Antibody variants against a TipAS antibiotic-recognition domain-containing protein

The target is a bacterial TipAS antibiotic-recognition domain-containing protein: MPMAKRRRQPRRPREKSPTVSYTDPQGNVLELRERLSAATIAKIGEPPASHAASLEDAWARREEALFERLAVSWEISGLPLDDQKMLLGRYRMAAPDERAWVRRTIAEHLERHIPELT

The starting antibody Fv, numbered sequentially along each chain, is: VH: QVQLVQSGAEVKKPGSSVKVSCKASGGNKTFPRIHWVRQAPGQGLEWMGEIIFGFYWIDYNQRFKGRVTITADESTSTAYMELSSLRSEDTAVYYCARRHYIDGYVRIDIWGQGTLVTVSS VL: DIVMTQTPLSLSVTPGQPASISCRSSQSLVDSDGNSLLHWYLQKPGQSPQLLIYEASNRASGVPDRFSGSGSGTDFTLKISRVEAEDVGVYYCMQILQLPYTFGQGTKLEIK

Here is the predicted structure of the unmutated complex.
Amino acid sequence: MPMAKRRRQPRRPREKSPTVSYTDPQGNVLELRERLSAATIAKIGEPPASHAASLEDAWARREEALFERLAVSWEISGLPLDDQKMLLGRYRMAAPDERAWVRRTIAEHLERHIPELT
Amino acid sequence: QVQLVQSGAEVKKPGSSVKVSCKASGGNKTFPRIHWVRQAPGQGLEWMGEIIFGFYWIDYNQRFKGRVTITADESTSTAYMELSSLRSEDTAVYYCARRHYIDGYVRIDIWGQGTLVTVSS
Amino acid sequence: DIVMTQTPLSLSVTPGQPASISCRSSQSLVDSDGNSLLHWYLQKPGQSPQLLIYEASNRASGVPDRFSGSGSGTDFTLKISRVEAEDVGVYYCMQILQLPYTFGQGTKLEIK
Repeated sequence: MPMAKRRRQPRRPREKSPTVSYTDPQGNVLELRERLSAATIAKIGEPPASHAASLEDAWARREEALFERLAVSWEISGLPLDDQKMLLGRYRMAAPDERAWVRRTIAEHLERHIPELT
Repeated sequence: QVQLVQSGAEVKKPGSSVKVSCKASGGNKTFPRIHWVRQAPGQGLEWMGEIIFGFYWIDYNQRFKGRVTITADESTSTAYMELSSLRSEDTAVYYCARRHYIDGYVRIDIWGQGTLVTVSS
Repeated sequence: DIVMTQTPLSLSVTPGQPASISCRSSQSLVDSDGNSLLHWYLQKPGQSPQLLIYEASNRASGVPDRFSGSGSGTDFTLKISRVEAEDVGVYYCMQILQLPYTFGQGTKLEIK
């Protein structure tokens, strides 16, 4: 699906979900969906599954689910990344400073645009 | 309707630790956001850190990062702040406060009653 | 860290007279939406801080209309149009734009 988005779609109207972009101190740009569907908000807000190995694992999975649903593209050193598997993989491998910046950015984003989760 | 109730006053010796609790009630948000602020006697307010419960995201004032540990128990809606290696200058009232976003504005308007921690030889 | 500077640090006012407290930040407190992320608190003797004004100019619920906030960017003012005995305490400004969040030194208001 994300690979198809990088291919052109001739003669289609300009229809896309609203997004908000955030620039880190190194000039990298993370683009997040402005809103999430009510169903997605409800799912992210569910208590961690009782089957989770630990509370830390449950929080990590919730964080990744939120990133996966919010992230549209991430331009790193001028190179855009918009494939969903690649976005999540890049986040999982993020350096501590990068992860901290993304968390603060998501927290600001939720507070302003998806207050149901705050 | 939202209230923050803190644990009671403590007297501690230098070098020990203290853990202050802050129980929230009346909230219906999934990811409450709690701040910790202290005030030494006769002095101003100093921000120590914050936690977002639902994601267990914690930020510390770097002045305290080596000595402050903020934790939470989402099931009881309780935040904790532990300050280790106590010194006499840590004698202060410790407050928790709730941040929320209402009607387009950020507010930190719900404060606990404060917990006096006295550190004396 | 953003440094918050309050003036005056102490204020003695005759009841019924106006009072004005200044707060200056070391850098702009304007967020990406154009809001100034500056709060004002009153701490009455023996009490927790009480929010008076949020985001520079918005009066918190239950705060009398004799309190008003103004300013944007780096210079902010809290005004009390007519000081009453119950207004005694220490007033703090607080920035919530960036970590670590910081307060002004406080302004102690007393009645003459």

All structures and outcomes here come from a prediction model, and real binding may differ.

What does heavy R33Y do in CDR-H1? The design is predicted to bind far worse than the start, which stays the incumbent. Heavy Arg33 forms a salt bridge with target Glu111, which neutral tyrosine cannot do. The lost charge pair is a plausible cause, though the variant cannot be placed reliably enough to tell.

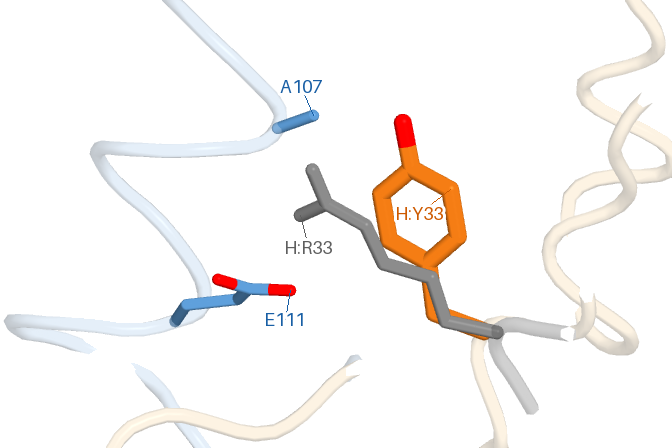
Heavy R33Y near target Ala107 and Glu111, with the old side chain gray, the new one orange and target residues blue. Each close-up shows one of several predicted models, with close polar atoms joined by dashes; some don't hold up in repeat predictions, and the text doesn't count them.

How does heavy K29S fare in the same loop? Predicted binding is essentially unchanged, and the incumbent stands. Heavy Lys29 only grazes target Pro115 and Thr118. Serine hydrogen-bonds to the Thr118 backbone, but heavy Phe31 loses its contact with that residue, so gain and loss may cancel.

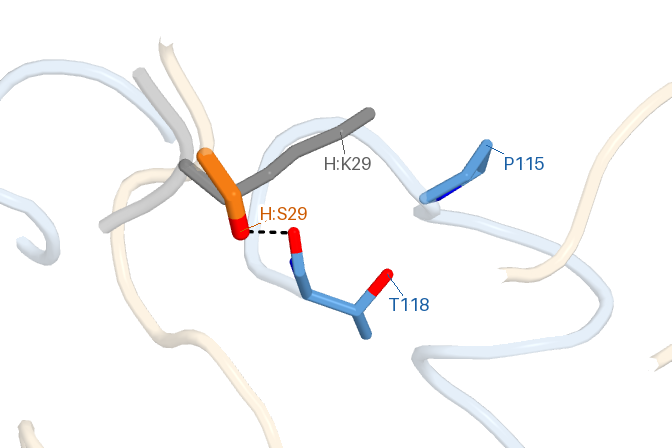
Heavy K29S beside target Pro115 and Thr118.

What about heavy T30L, next door? This design is predicted to bind better and becomes the incumbent. Threonine rests against target Gly45, whereas leucine just brushes target Leu117. Meanwhile heavy Phe31 gives up packing against target Thr118 and gains a backbone-to-backbone hydrogen bond with Leu117. The benefit may therefore come from how the loop settles.

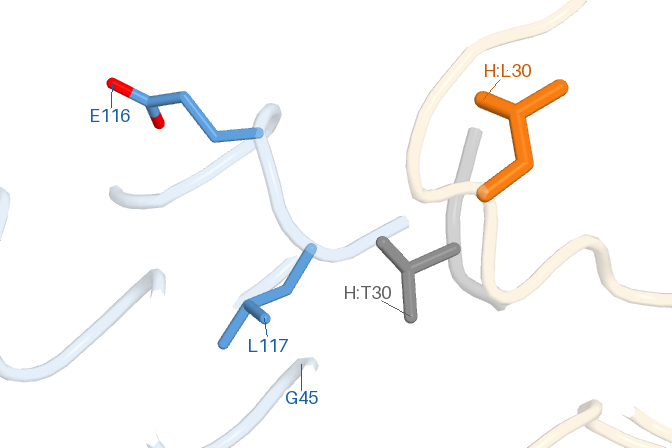
Heavy T30L with target Gly45, Glu116 and Leu117.

What follows from adding a hydroxyl with heavy F31Y? Predicted binding is reduced, so phenylalanine stays. Both rings lie against target Gly45, Arg62 and Leu117. Tyrosine adds hydrogen bonds to the backbone of target Ile44 and Gly45, but the backbone bond to Leu117 disappears. The new bonds may not repay that loss and the cost of stripping water from the hydroxyl.

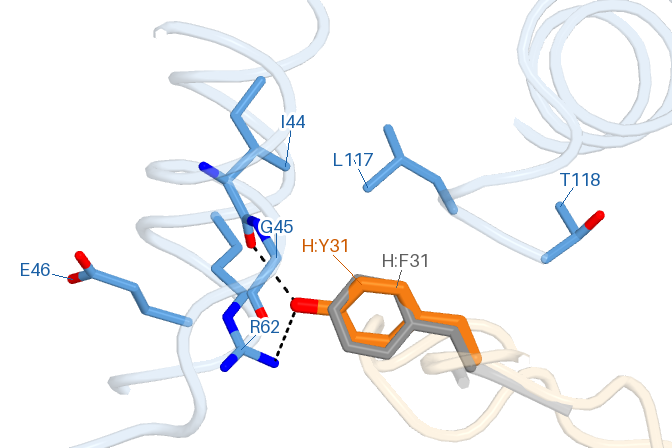
Heavy F31Y among target Ile44, Gly45, Arg62 and Leu117.

In CDR-H2, how does heavy Y56V compare? By the model, it is far less likely to bind, and the swap is dropped. Tyrosine and valine both touch target Trp59, so the contacts do not explain the result. Valine branches at its beta carbon, close to the backbone, and might strain the loop.

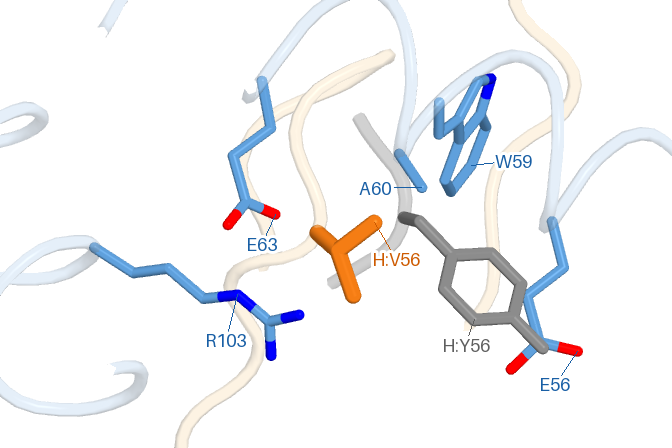
Heavy Y56V near target Trp59, Glu63 and Arg103.

What happens when heavy F55L trades a ring for an aliphatic side chain? The design is predicted to bind more tightly and takes over as incumbent. Phenylalanine contacts target Arg62, Glu63, Leu66 and Leu110, of which leucine keeps Arg62 and Leu66. Heavy Phe31 exchanges target Gly45 for Leu110, heavy Leu30 picks up Gly45, and heavy Lys29 meets target Leu117. The smaller residue seems to let CDR-H1 fit more closely.

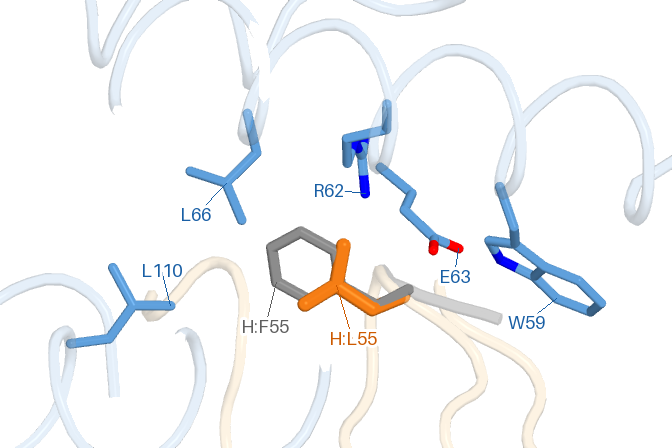
Heavy F55L with target Arg62, Glu63, Leu66 and Leu110.

What is the effect of heavy F31S? Predicted binding is sharply reduced, and the incumbent is kept. Heavy Phe31 now sits among target Arg62, Leu66, Leu110 and Leu117. Small, polar serine probably leaves this largely hydrophobic patch unfilled, although the model finds no dependable placement for the variant.

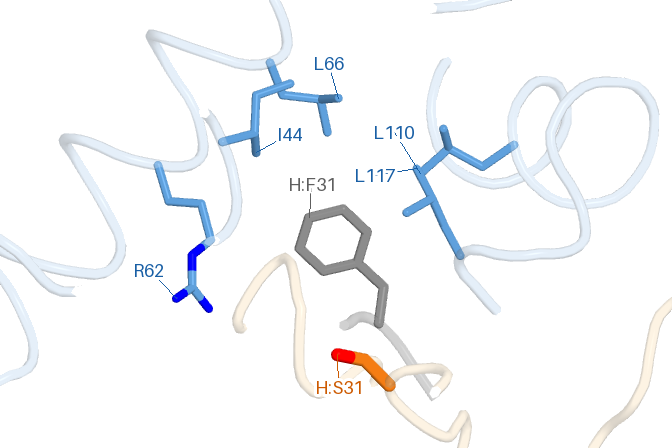
Heavy F31S laid onto the earlier design's pose, with target Arg62, Leu66, Leu110 and Leu117.

Does removing a charge with heavy K29Q matter? The design is predicted to bind about as well as the incumbent and is not adopted. Lysine lies along target Glu116, Leu117 and Thr118, and glutamine keeps the latter two. Together with the serine result, this suggests that the charge contributes little.

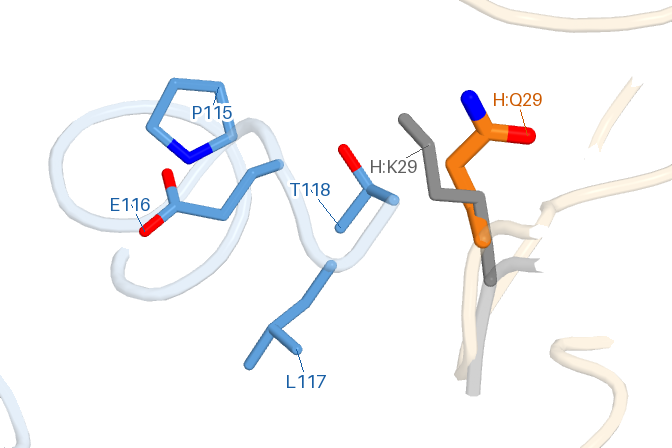
Heavy K29Q alongside target Glu116, Leu117 and Thr118.

What if heavy Y56G removes a side chain altogether? Predicted binding is improved, making this the incumbent. Glycine scarcely reaches target Trp59, where tyrosine was packed, but heavy framework Glu74 gains a hydrogen bond to that tryptophan. Heavy Arg99 also stops packing against target Glu111. Glycine may allow a backbone shape that tyrosine tolerates less well and valine resists strongly.

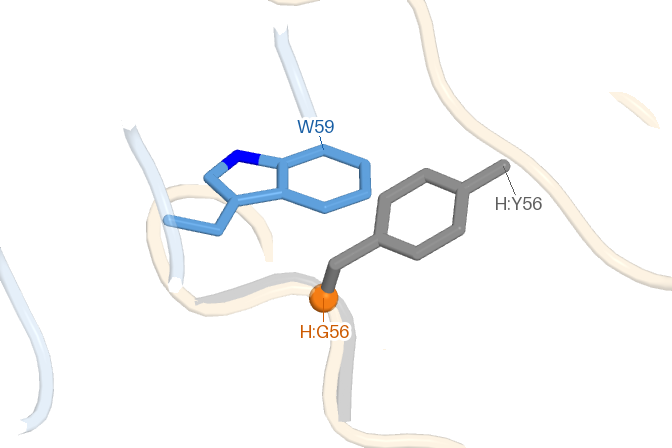
Heavy Y56G next to target Trp59.

In CDR-H3, what comes of heavy Y101R? Predicted binding stays about level, so tyrosine is retained. Both side chains lean on target Glu111 and Arg112. Arginine also reaches target Pro115, and heavy Arg33 regains a salt bridge to Glu111 that the incumbent lacks. Placing a positive charge near target Arg112 may offset these gains.

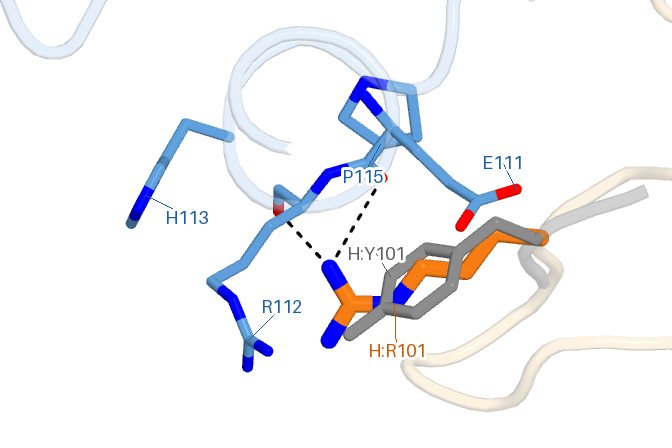
Heavy Y101R with target Glu111, Arg112 and Pro115.

How does the antibody respond to heavy W57E? It is predicted to bind far more weakly, and the swap is discarded. Tryptophan hydrogen-bonds to target Glu63 and packs against it, Arg103, Ile106 and Ala107. Glutamate keeps Ala107 and, along with heavy Asp59, forms a salt bridge to target Arg104. The antibody shifts, with heavy Gly54 losing its hydrogen bond to target Arg62 and heavy Leu55 leaving Arg62 and Leu66. The new charge pairs apparently cannot replace the broad ring as an anchor.

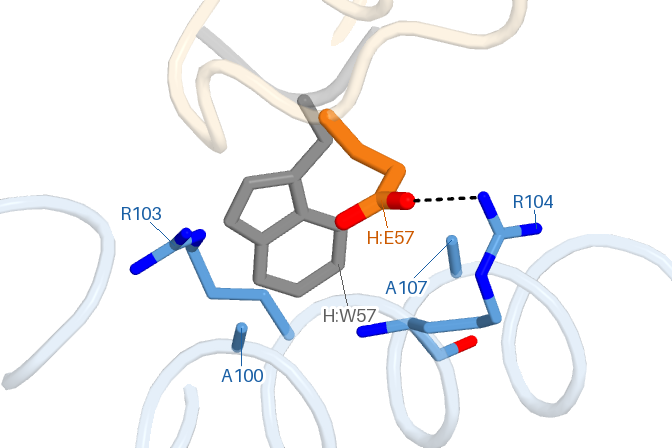
Heavy W57E with the old binder laid onto the new pose, near target Arg103, Arg104 and Ala107.

What does a large ring bring in heavy G56W? The design is less likely to bind, by the model, so glycine remains. The new ring packs against target Trp59, but heavy Glu74 loses its hydrogen bond there. As with tyrosine, aromatic contact seems worth less than the room or flexibility that glycine offers.

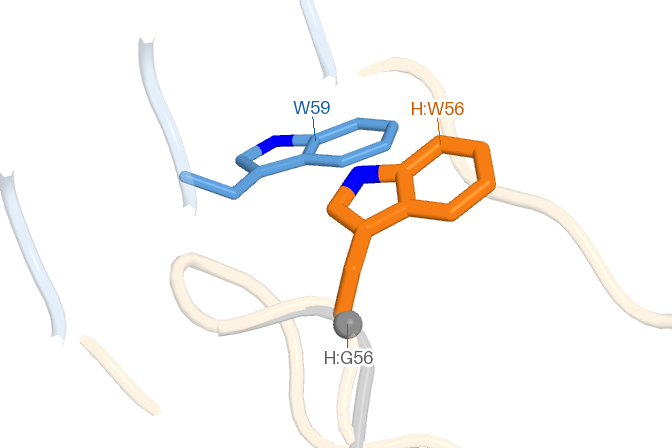
Heavy G56W beside target Trp59.

How does the isomeric swap heavy L30I turn out? It is predicted to bind worse, and leucine is kept. Both residues contact target Gly45 and Leu117 and form a backbone hydrogen bond with the latter. Elsewhere, heavy Arg98 loses its hydrogen bond to the target Thr118 backbone, while heavy Lys29 gains one to the target Pro115 backbone and heavy Phe31 reaches target Ile44. Isoleucine and threonine are both beta-branched and both trail leucine, so that shape may suit the loop poorly.

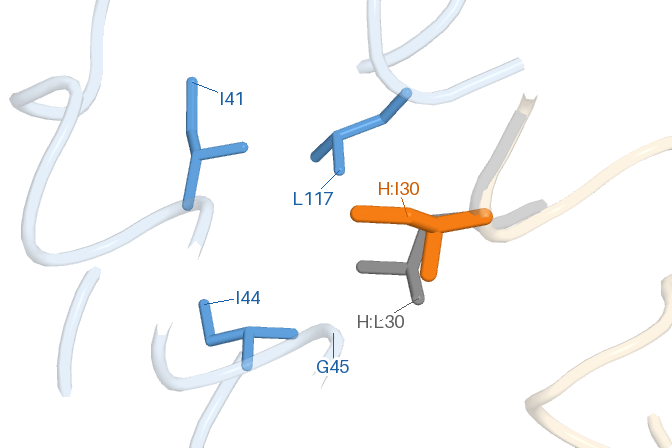
Heavy L30I near target Ile44, Gly45 and Leu117.

What results from replacing proline with heavy P32Q? The design is predicted to bind better and becomes the incumbent. Either residue only skims target Leu117 and Thr118, and hydrogen bonds from heavy Leu30 to target Leu117 and heavy Glu74 to target Trp59 are lost. The contacts do not account for the gain, though release from proline's backbone constraint might.

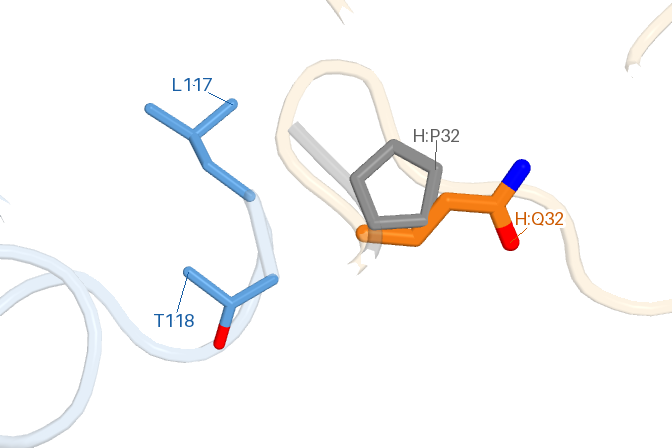
Heavy P32Q with target Leu117 and Thr118.

The best design overall carries heavy T30L, P32Q, F55L and Y56G. It has a confidently modelled interface and is predicted to bind far better than the start: VH: QVQLVQSGAEVKKPGSSVKVSCKASGGNKLFQRIHWVRQAPGQGLEWMGEIIFGLGWIDYNQRFKGRVTITADESTSTAYMELSSLRSEDTAVYYCARRHYIDGYVRIDIWGQGTLVTVSS VL: DIVMTQTPLSLSVTPGQPASISCRSSQSLVDSDGNSLLHWYLQKPGQSPQLLIYEASNRASGVPDRFSGSGSGTDFTLKISRVEAEDVGVYYCMQILQLPYTFGQGTKLEIK

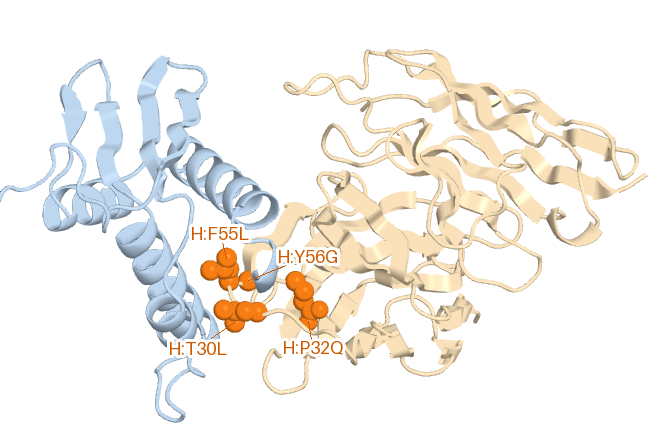
The final complex, with the target pale blue, the binder pale orange and side chains that differ from the start as orange spheres.

Against this target, the predictions favor hydrophobic anchors on the helices: heavy Phe31 against target Leu66, Leu110 and Leu117, heavy Leu55 against target Arg62, Glu63 and Leu66, and heavy Trp57 across target Glu63, Arg103, Ile106 and Ala107. Complementary charges accompany them, with heavy Glu74, heavy Arg99 and light Asp33 pairing with target Arg62, Glu111 and Arg112, respectively. Arginine is also favored over tyrosine at heavy 33, although its salt bridge is absent from the final model.

Around the anchors, the predictions prefer leucine at heavy 30, glutamine over proline at heavy 32 and glycine at heavy 56, while heavy 29 and 101 tolerate the swaps tried. They disfavor more polar replacements for heavy Phe31 or Trp57, beta-branching at heavy 30 or 56, and bulky rings at heavy 55 or 56.